Substitutions in a minibinder designed against CheW

The starting design is a 68-residue minibinder of helices and strands, and it has no well-defined seat on its target, the chemotaxis protein CheW from Eubacteriales. All structures and binding effects described here are computed, not measured.

Target sequence: MGSSINDVNILIDNTSPEEIENKYLTFFCDEQLFGISIAHVVQIVGMQKITAIPESPDYMKGIINLRGNIIPVIDTRVRLKKHQITYDERTCIIISTIGDLTTGLIVDGVDEVINVEKGVIIPTPKSATDTANQYVSGVVTLGNKTILIMDIQKMFTKSEIEQISQ

Starting binder sequence: MTQFERNVAELERLADEYREHFRLRKEGDFYFLYKDGNLVELFNAKLPQAPDLAEYAVNYIRKWAAAQ

Each variant is made from the best design so far, called the reference, and is compared with it.

The first variant combines R25→K in the binder's first strand with Y56→V in its second helix. Neither original residue has contacts that can be assigned. This binder should bind less avidly than the reference. It too has no reliable placement, so the structure offers no explanation, and the starting design is kept.

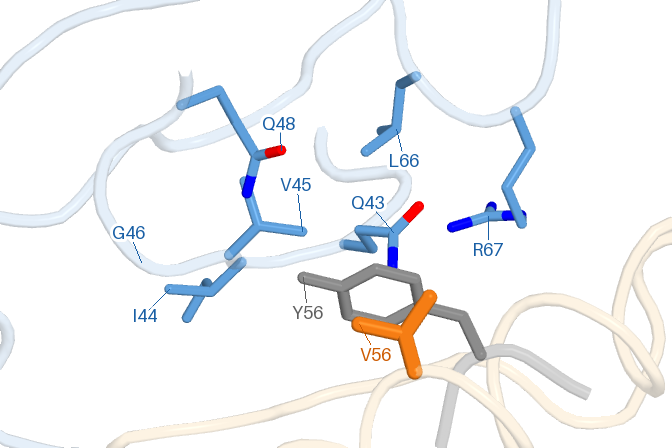
Y56→V, with the old side chain in gray, the new one in orange, and target residues including V45, G46 and R67 in blue. The close-ups each come from a single predicted structure, whose polar contacts are dashed; a bond that most other predictions lack is treated as absent in the text.

L53→A shortens a leucine in the second helix, whose partners are likewise unknown, to a methyl group. Predicted affinity is greatly improved. The binder now settles into a definite position, with A53 against target Q43. Probably the helix must approach so closely here that leucine cannot fit. This variant becomes the reference.

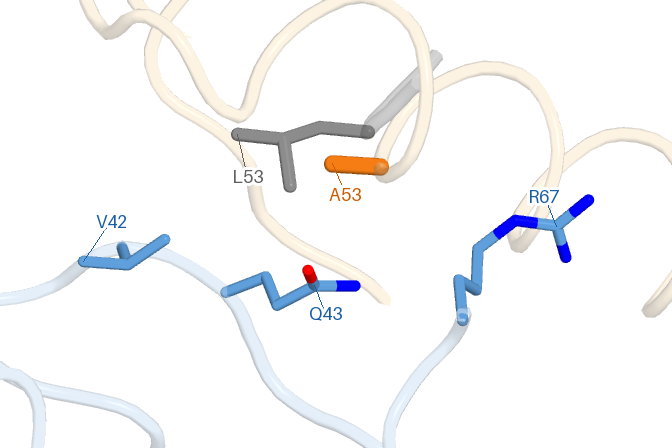
L53→A beside target V42, Q43 and R67.

F32→Y, in the second strand, is paired with Y56→H. Binder F32 rests on target V113, while Y56 lies against target V45 and hydrogen-bonds to the backbone of G46. The pair is predicted to destabilize the complex. Both new rings keep their packing partners, but H56 lacks the hydrogen bond. Elsewhere, binder L39 meets target V110 and binder L42 leaves target V41. The missing bond or the new hydroxyl near a nonpolar valine could be responsible.

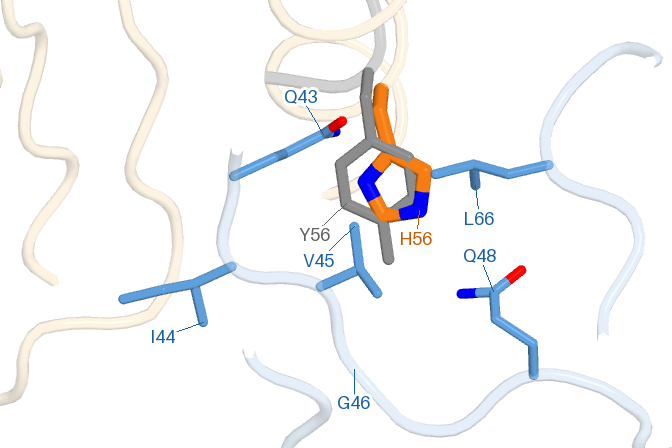
Y56→H with target residues including I44, V45 and G46.

The next variant carries L42→V in the third strand and Q49→E in the second helix. Binder L42 touches target V41 and I44 and forms a backbone hydrogen bond with I44; binder Q49 touches target V42. In the model, this form grips the target far less tightly, and its placement becomes uncertain. Valine may be too short to fill the leucine's space, or a charge may be unwelcome beside target V42.

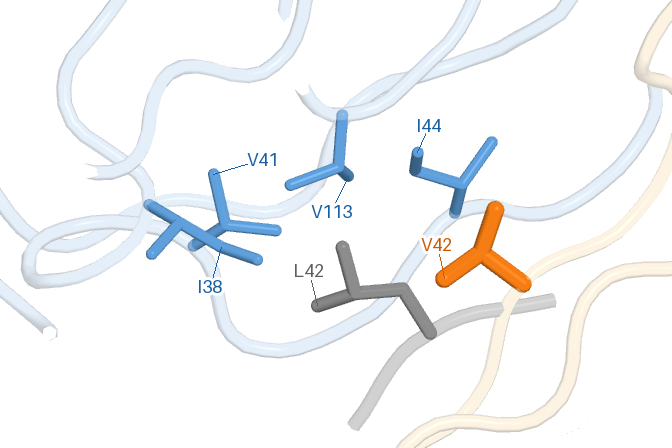
L42→V among target I38, V41, I44 and V113.

L24→I alters a first-strand residue that grazes target N9, and A53→P replaces the alanine against target Q43. Judged against the reference, they confer much diminished predicted binding. I24 grazes target I10 and P53 still meets Q43, but the interface rearranges. Binder F43, N44 and P51 gain contacts with target Q43, V42 and L66, respectively, while L42 leaves target V41, Q49 leaves target V42, and Y56 loses its hydrogen bond. Proline may distort the helix, although its effect is not isolated.

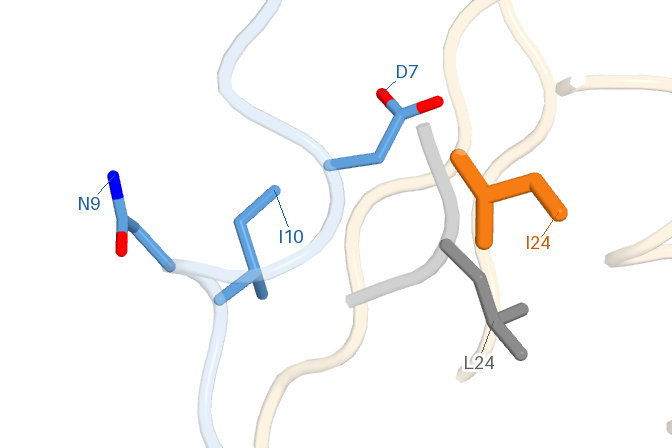
L24→I near target D7, N9 and I10.

R25→G comes with N44→L in the third strand. Binder R25 has no persistent partner, and N44 only brushes target V41 and V42. The variant should bind far less avidly than the reference, and it cannot be placed reliably. Such light contacts do not explain the loss, though glycine may loosen the binder's sheet.

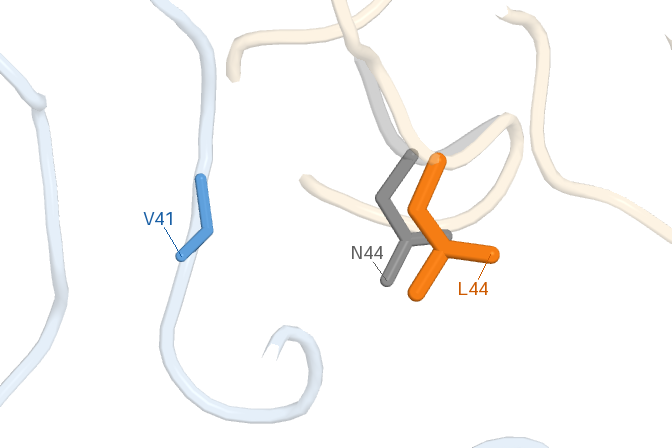
N44→L near target V41, with the variant laid onto the earlier design's pose.

F32→I changes the residue on target V113, and N38→R changes a third-strand residue with no lasting target contact. Computed affinity is improved. I32 still covers V113, and R38 lies against target R90 despite their like charges. Binder L24 gains a backbone hydrogen bond with target L11, and L39 and F43 reach target V110 and Q43, while L42 leaves target V41. A smaller hydrophobic residue may let the sheet settle better, or the long arginine may add useful packing. Both substitutions enter the reference.

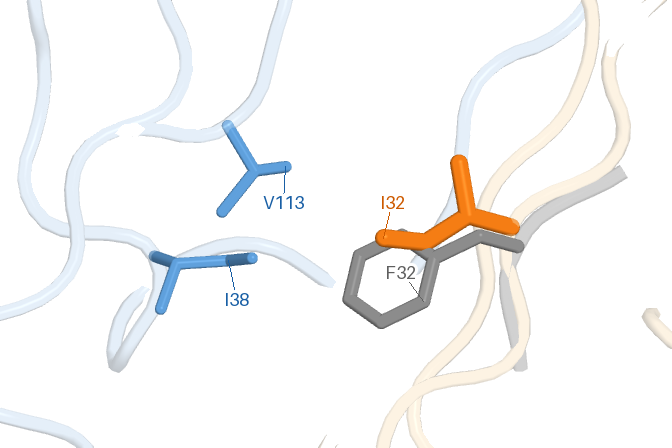
F32→I beside target I38 and V113.

A53→E puts a longer, charged side chain where the binder's alanine meets target Q43. It is predicted to destabilize the complex severely, and no dependable binding position remains. Glutamate and the original leucine differ in polarity but both exceed alanine in size, which points to crowding.

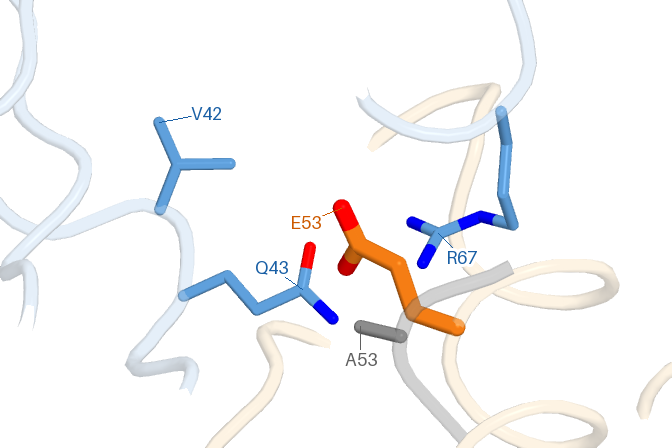
A53→E beside target V42, Q43 and R67.

L42→T replaces the leucine that holds target I44 through both side-chain packing and a backbone hydrogen bond. This form is expected to grip far less tightly, and it has no clear placement. Threonine has the same backbone groups, so the likely cause is its short, polar side chain, which branches near the backbone and would cover a hydrophobic patch poorly.

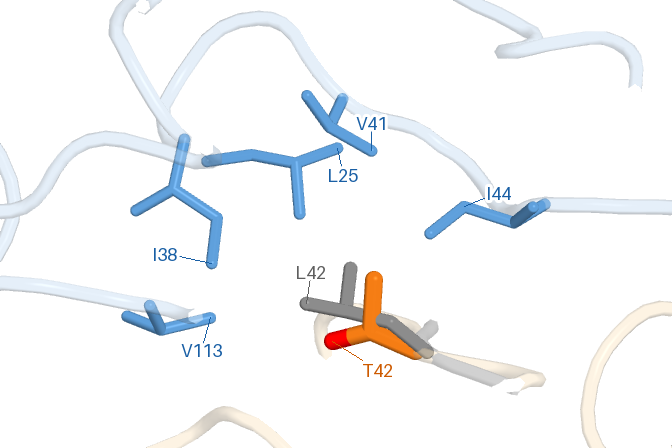
L42→T among target L25, I38, V41, I44 and V113.

E41→V, in the third strand, accompanies D52→Y in the second helix. Binder E41 lightly touches target I44 and V45, and D52 lies against target R67 in a salt bridge. Relative to the reference, the pair confers improved predicted binding. Y52 rests on R67 without the salt bridge, V41 grazes target I44, and binder L39 now packs against I44 as well. Contacts from binder E12, L24 and R25 to target I10 and L11 disappear. An aromatic ring can pair well with arginine, and valine suits a strand, so either may help. Both are carried forward.

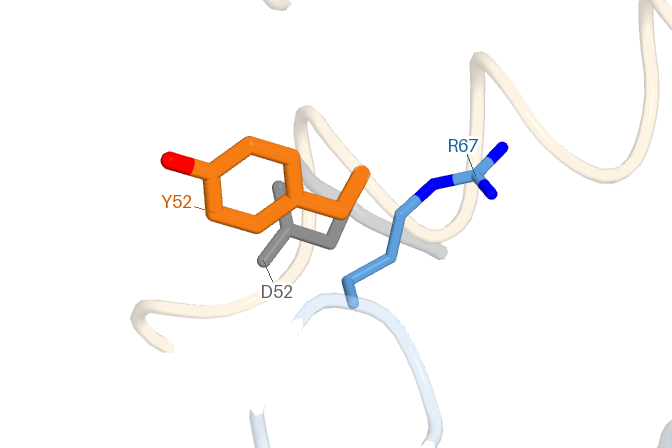
D52→Y beside target R67.

L47→I changes a loop residue that sits on target V42, and A53→L restores the original leucine at the contact with target Q43. This binder should bind much less avidly than the reference. Its position is no longer defined, as in the starting design. Crowding at position 53 is a likely cause, though the loop substitution may contribute.

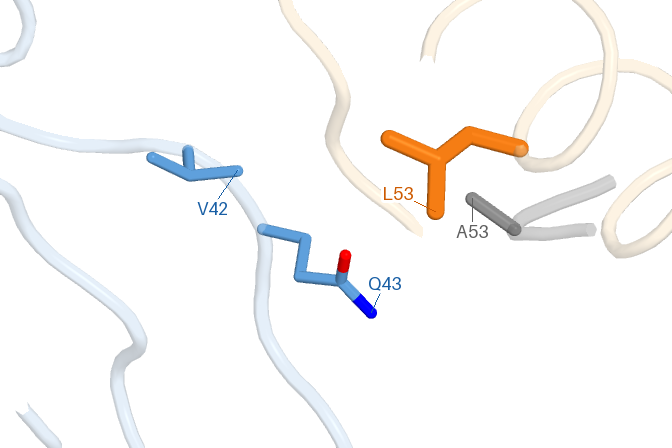
A53→L beside target V42 and Q43.

I32→Y, made alone, replaces the isoleucine on target V113. Predicted affinity is compromised. Tyrosine still touches V113, but binder L39 loses target I44. The bulkier, more polar side chain may disturb how the sheet lies, which would also fit the earlier variant containing Y32.

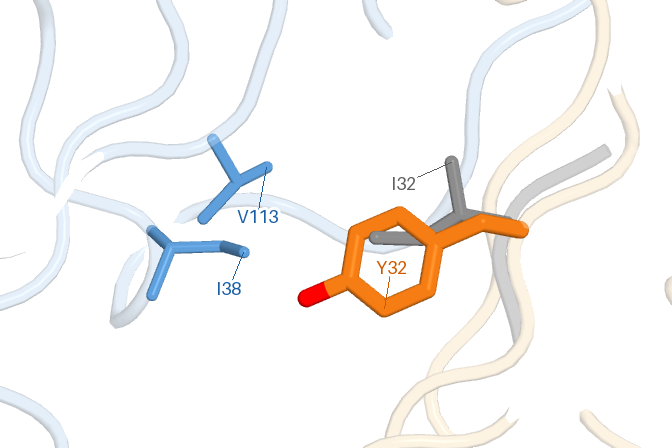
I32→Y beside target I38 and V113.

A53→L is now made by itself, again replacing the methyl group against target Q43. In the computation it greatly destabilizes the complex and leaves the binder without a settled position. Leucine here is therefore enough to cause a large loss without L47→I, and the case for a tight space grows stronger.

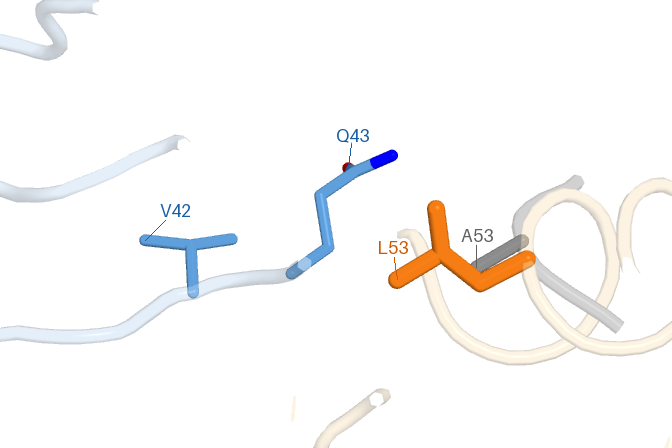
The single substitution A53→L with target V42 and Q43.

N44→V is combined with Y56→S. Binder N44 skims target V42, while Y56 covers target V45 and bonds to the G46 backbone. The modelled grip is far weaker, and no new contacts can be trusted. Serine keeps a hydroxyl but lacks the ring's surface and reach, a plausible cause that cannot be separated from the change at position 44.

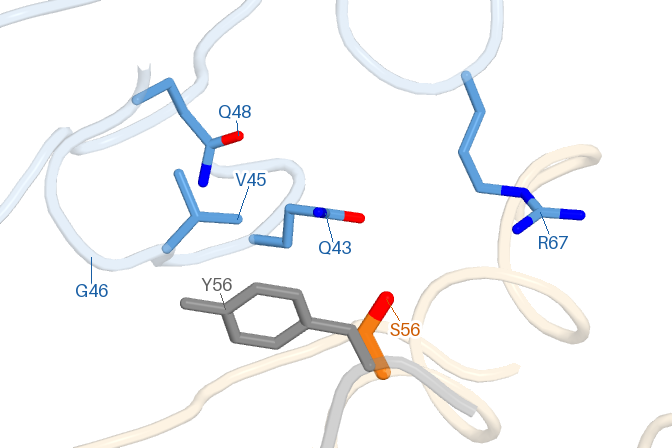
Y56→S with target residues including V45, G46 and Q48.

R25→Q removes a positive charge from a binder residue that makes no consistent contact with the target. Compared with the reference, it confers diminished predicted binding. Glutamine finds no steady partner either, so the contacts leave this result unexplained.

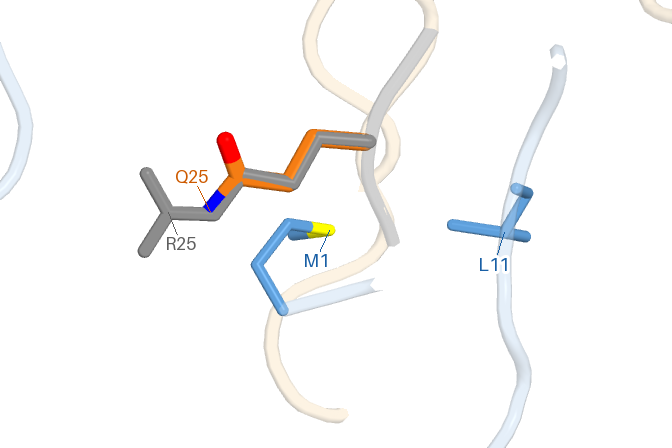
R25→Q near target M1 and L11, with the old binder laid onto the new pose.

E55→A and Y56→W change neighbors in the second helix. Binder E55 forms a salt bridge with target R67, and Y56 engages target V45 and G46. The variant should bind far less avidly, and its placement is uncertain. Alanine cannot form the salt bridge, and tryptophan is larger than tyrosine and lacks its hydroxyl. Either could account for the loss.

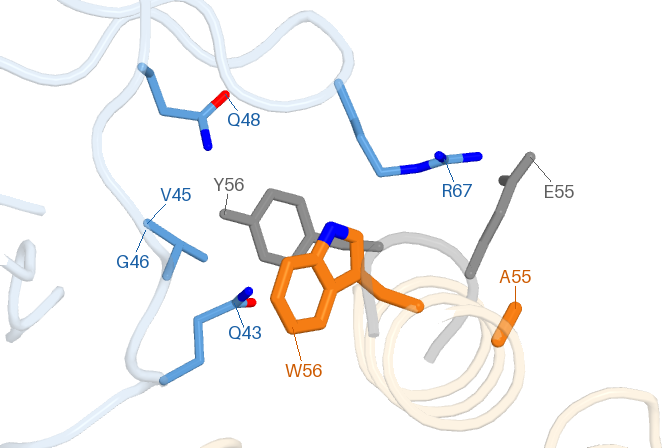
Y56→W and E55→A with target residues including V45, G46 and R67.

L42→I and E55→Q alter the binder's contact with target I44 and its salt bridge to target R67, respectively. Computed affinity is severely compromised. I42 keeps the packing and backbone bond with I44 and also reaches target I38, but Q55 has no stable partner and binder L39 loses I44. The missing charge pair may be the main cost, or isoleucine's different branching may displace L39.

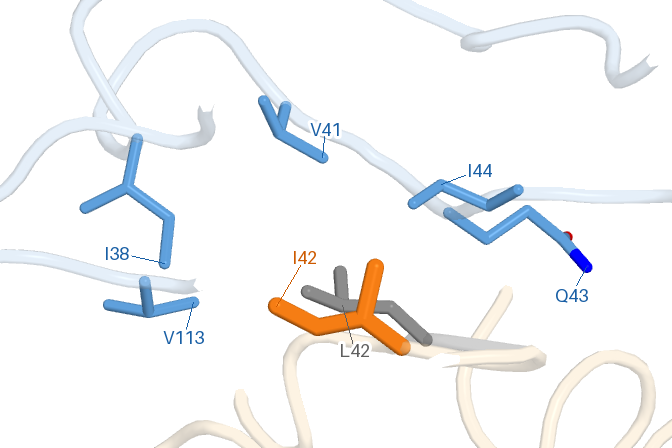
L42→I among target I38, V41, Q43, I44 and V113.

F30→D, in the second strand, is made with L47→I. Binder F30 lies across target I20 and I38, and L47 sits on target V42. Together they are predicted to destabilize the complex greatly, and the binder has no reliable seat. A carboxylate is probably a poor replacement for a ring against two isoleucines, although L47→I may share the blame.

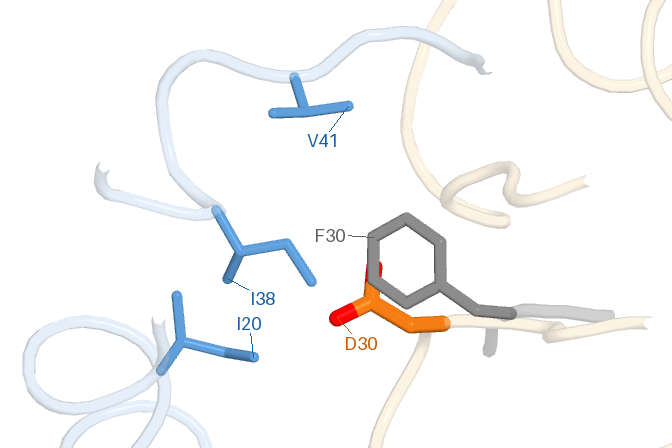
F30→D beside target I20, I38 and V41.

The best design overall carries F32→I, N38→R, E41→V, D52→Y and L53→A. It is predicted to bind far better than the starting design, through a well-defined interface.

Final binder sequence: MTQFERNVAELERLADEYREHFRLRKEGDFYILYKDGRLVVLFNAKLPQAPYAAEYAVNYIRKWAAAQ

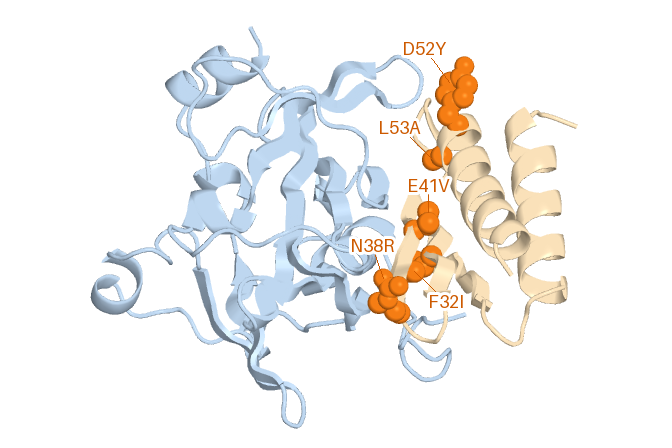
The final complex, with the target in pale blue, the binder in pale orange, and side chains that differ from the start as orange spheres.

The predictions favor a binder whose third strand hydrogen-bonds to the backbone of target I44, with hydrophobic side chains around that junction. Leucine is preferred at binder position 42. Binder L39 covers target I44 and V110, F30 covers target I20 and I38, I32 covers target V113, and L47 and Q49 meet target V42. Along the second helix, the clearest preference is for a small alanine at position 53, against target Q43. Binder Y52 and E55 offer a ring and a negative charge to target R67, while Y56 offers a ring to target V45 and a hydrogen bond to G46. The gains from I32 with R38, which rests on target R90, and from V41 with Y52 are known only as pairs.

Single substitutions argue against leucine or glutamate at binder position 53, threonine at 42, tyrosine at 32 and, for unclear reasons, glutamine at 25. Paired substitutions suggest, less firmly, avoiding proline at 53, valine or isoleucine at 42, an acid at 30, loss of the charge at 55, and replacement of the tyrosine at 56.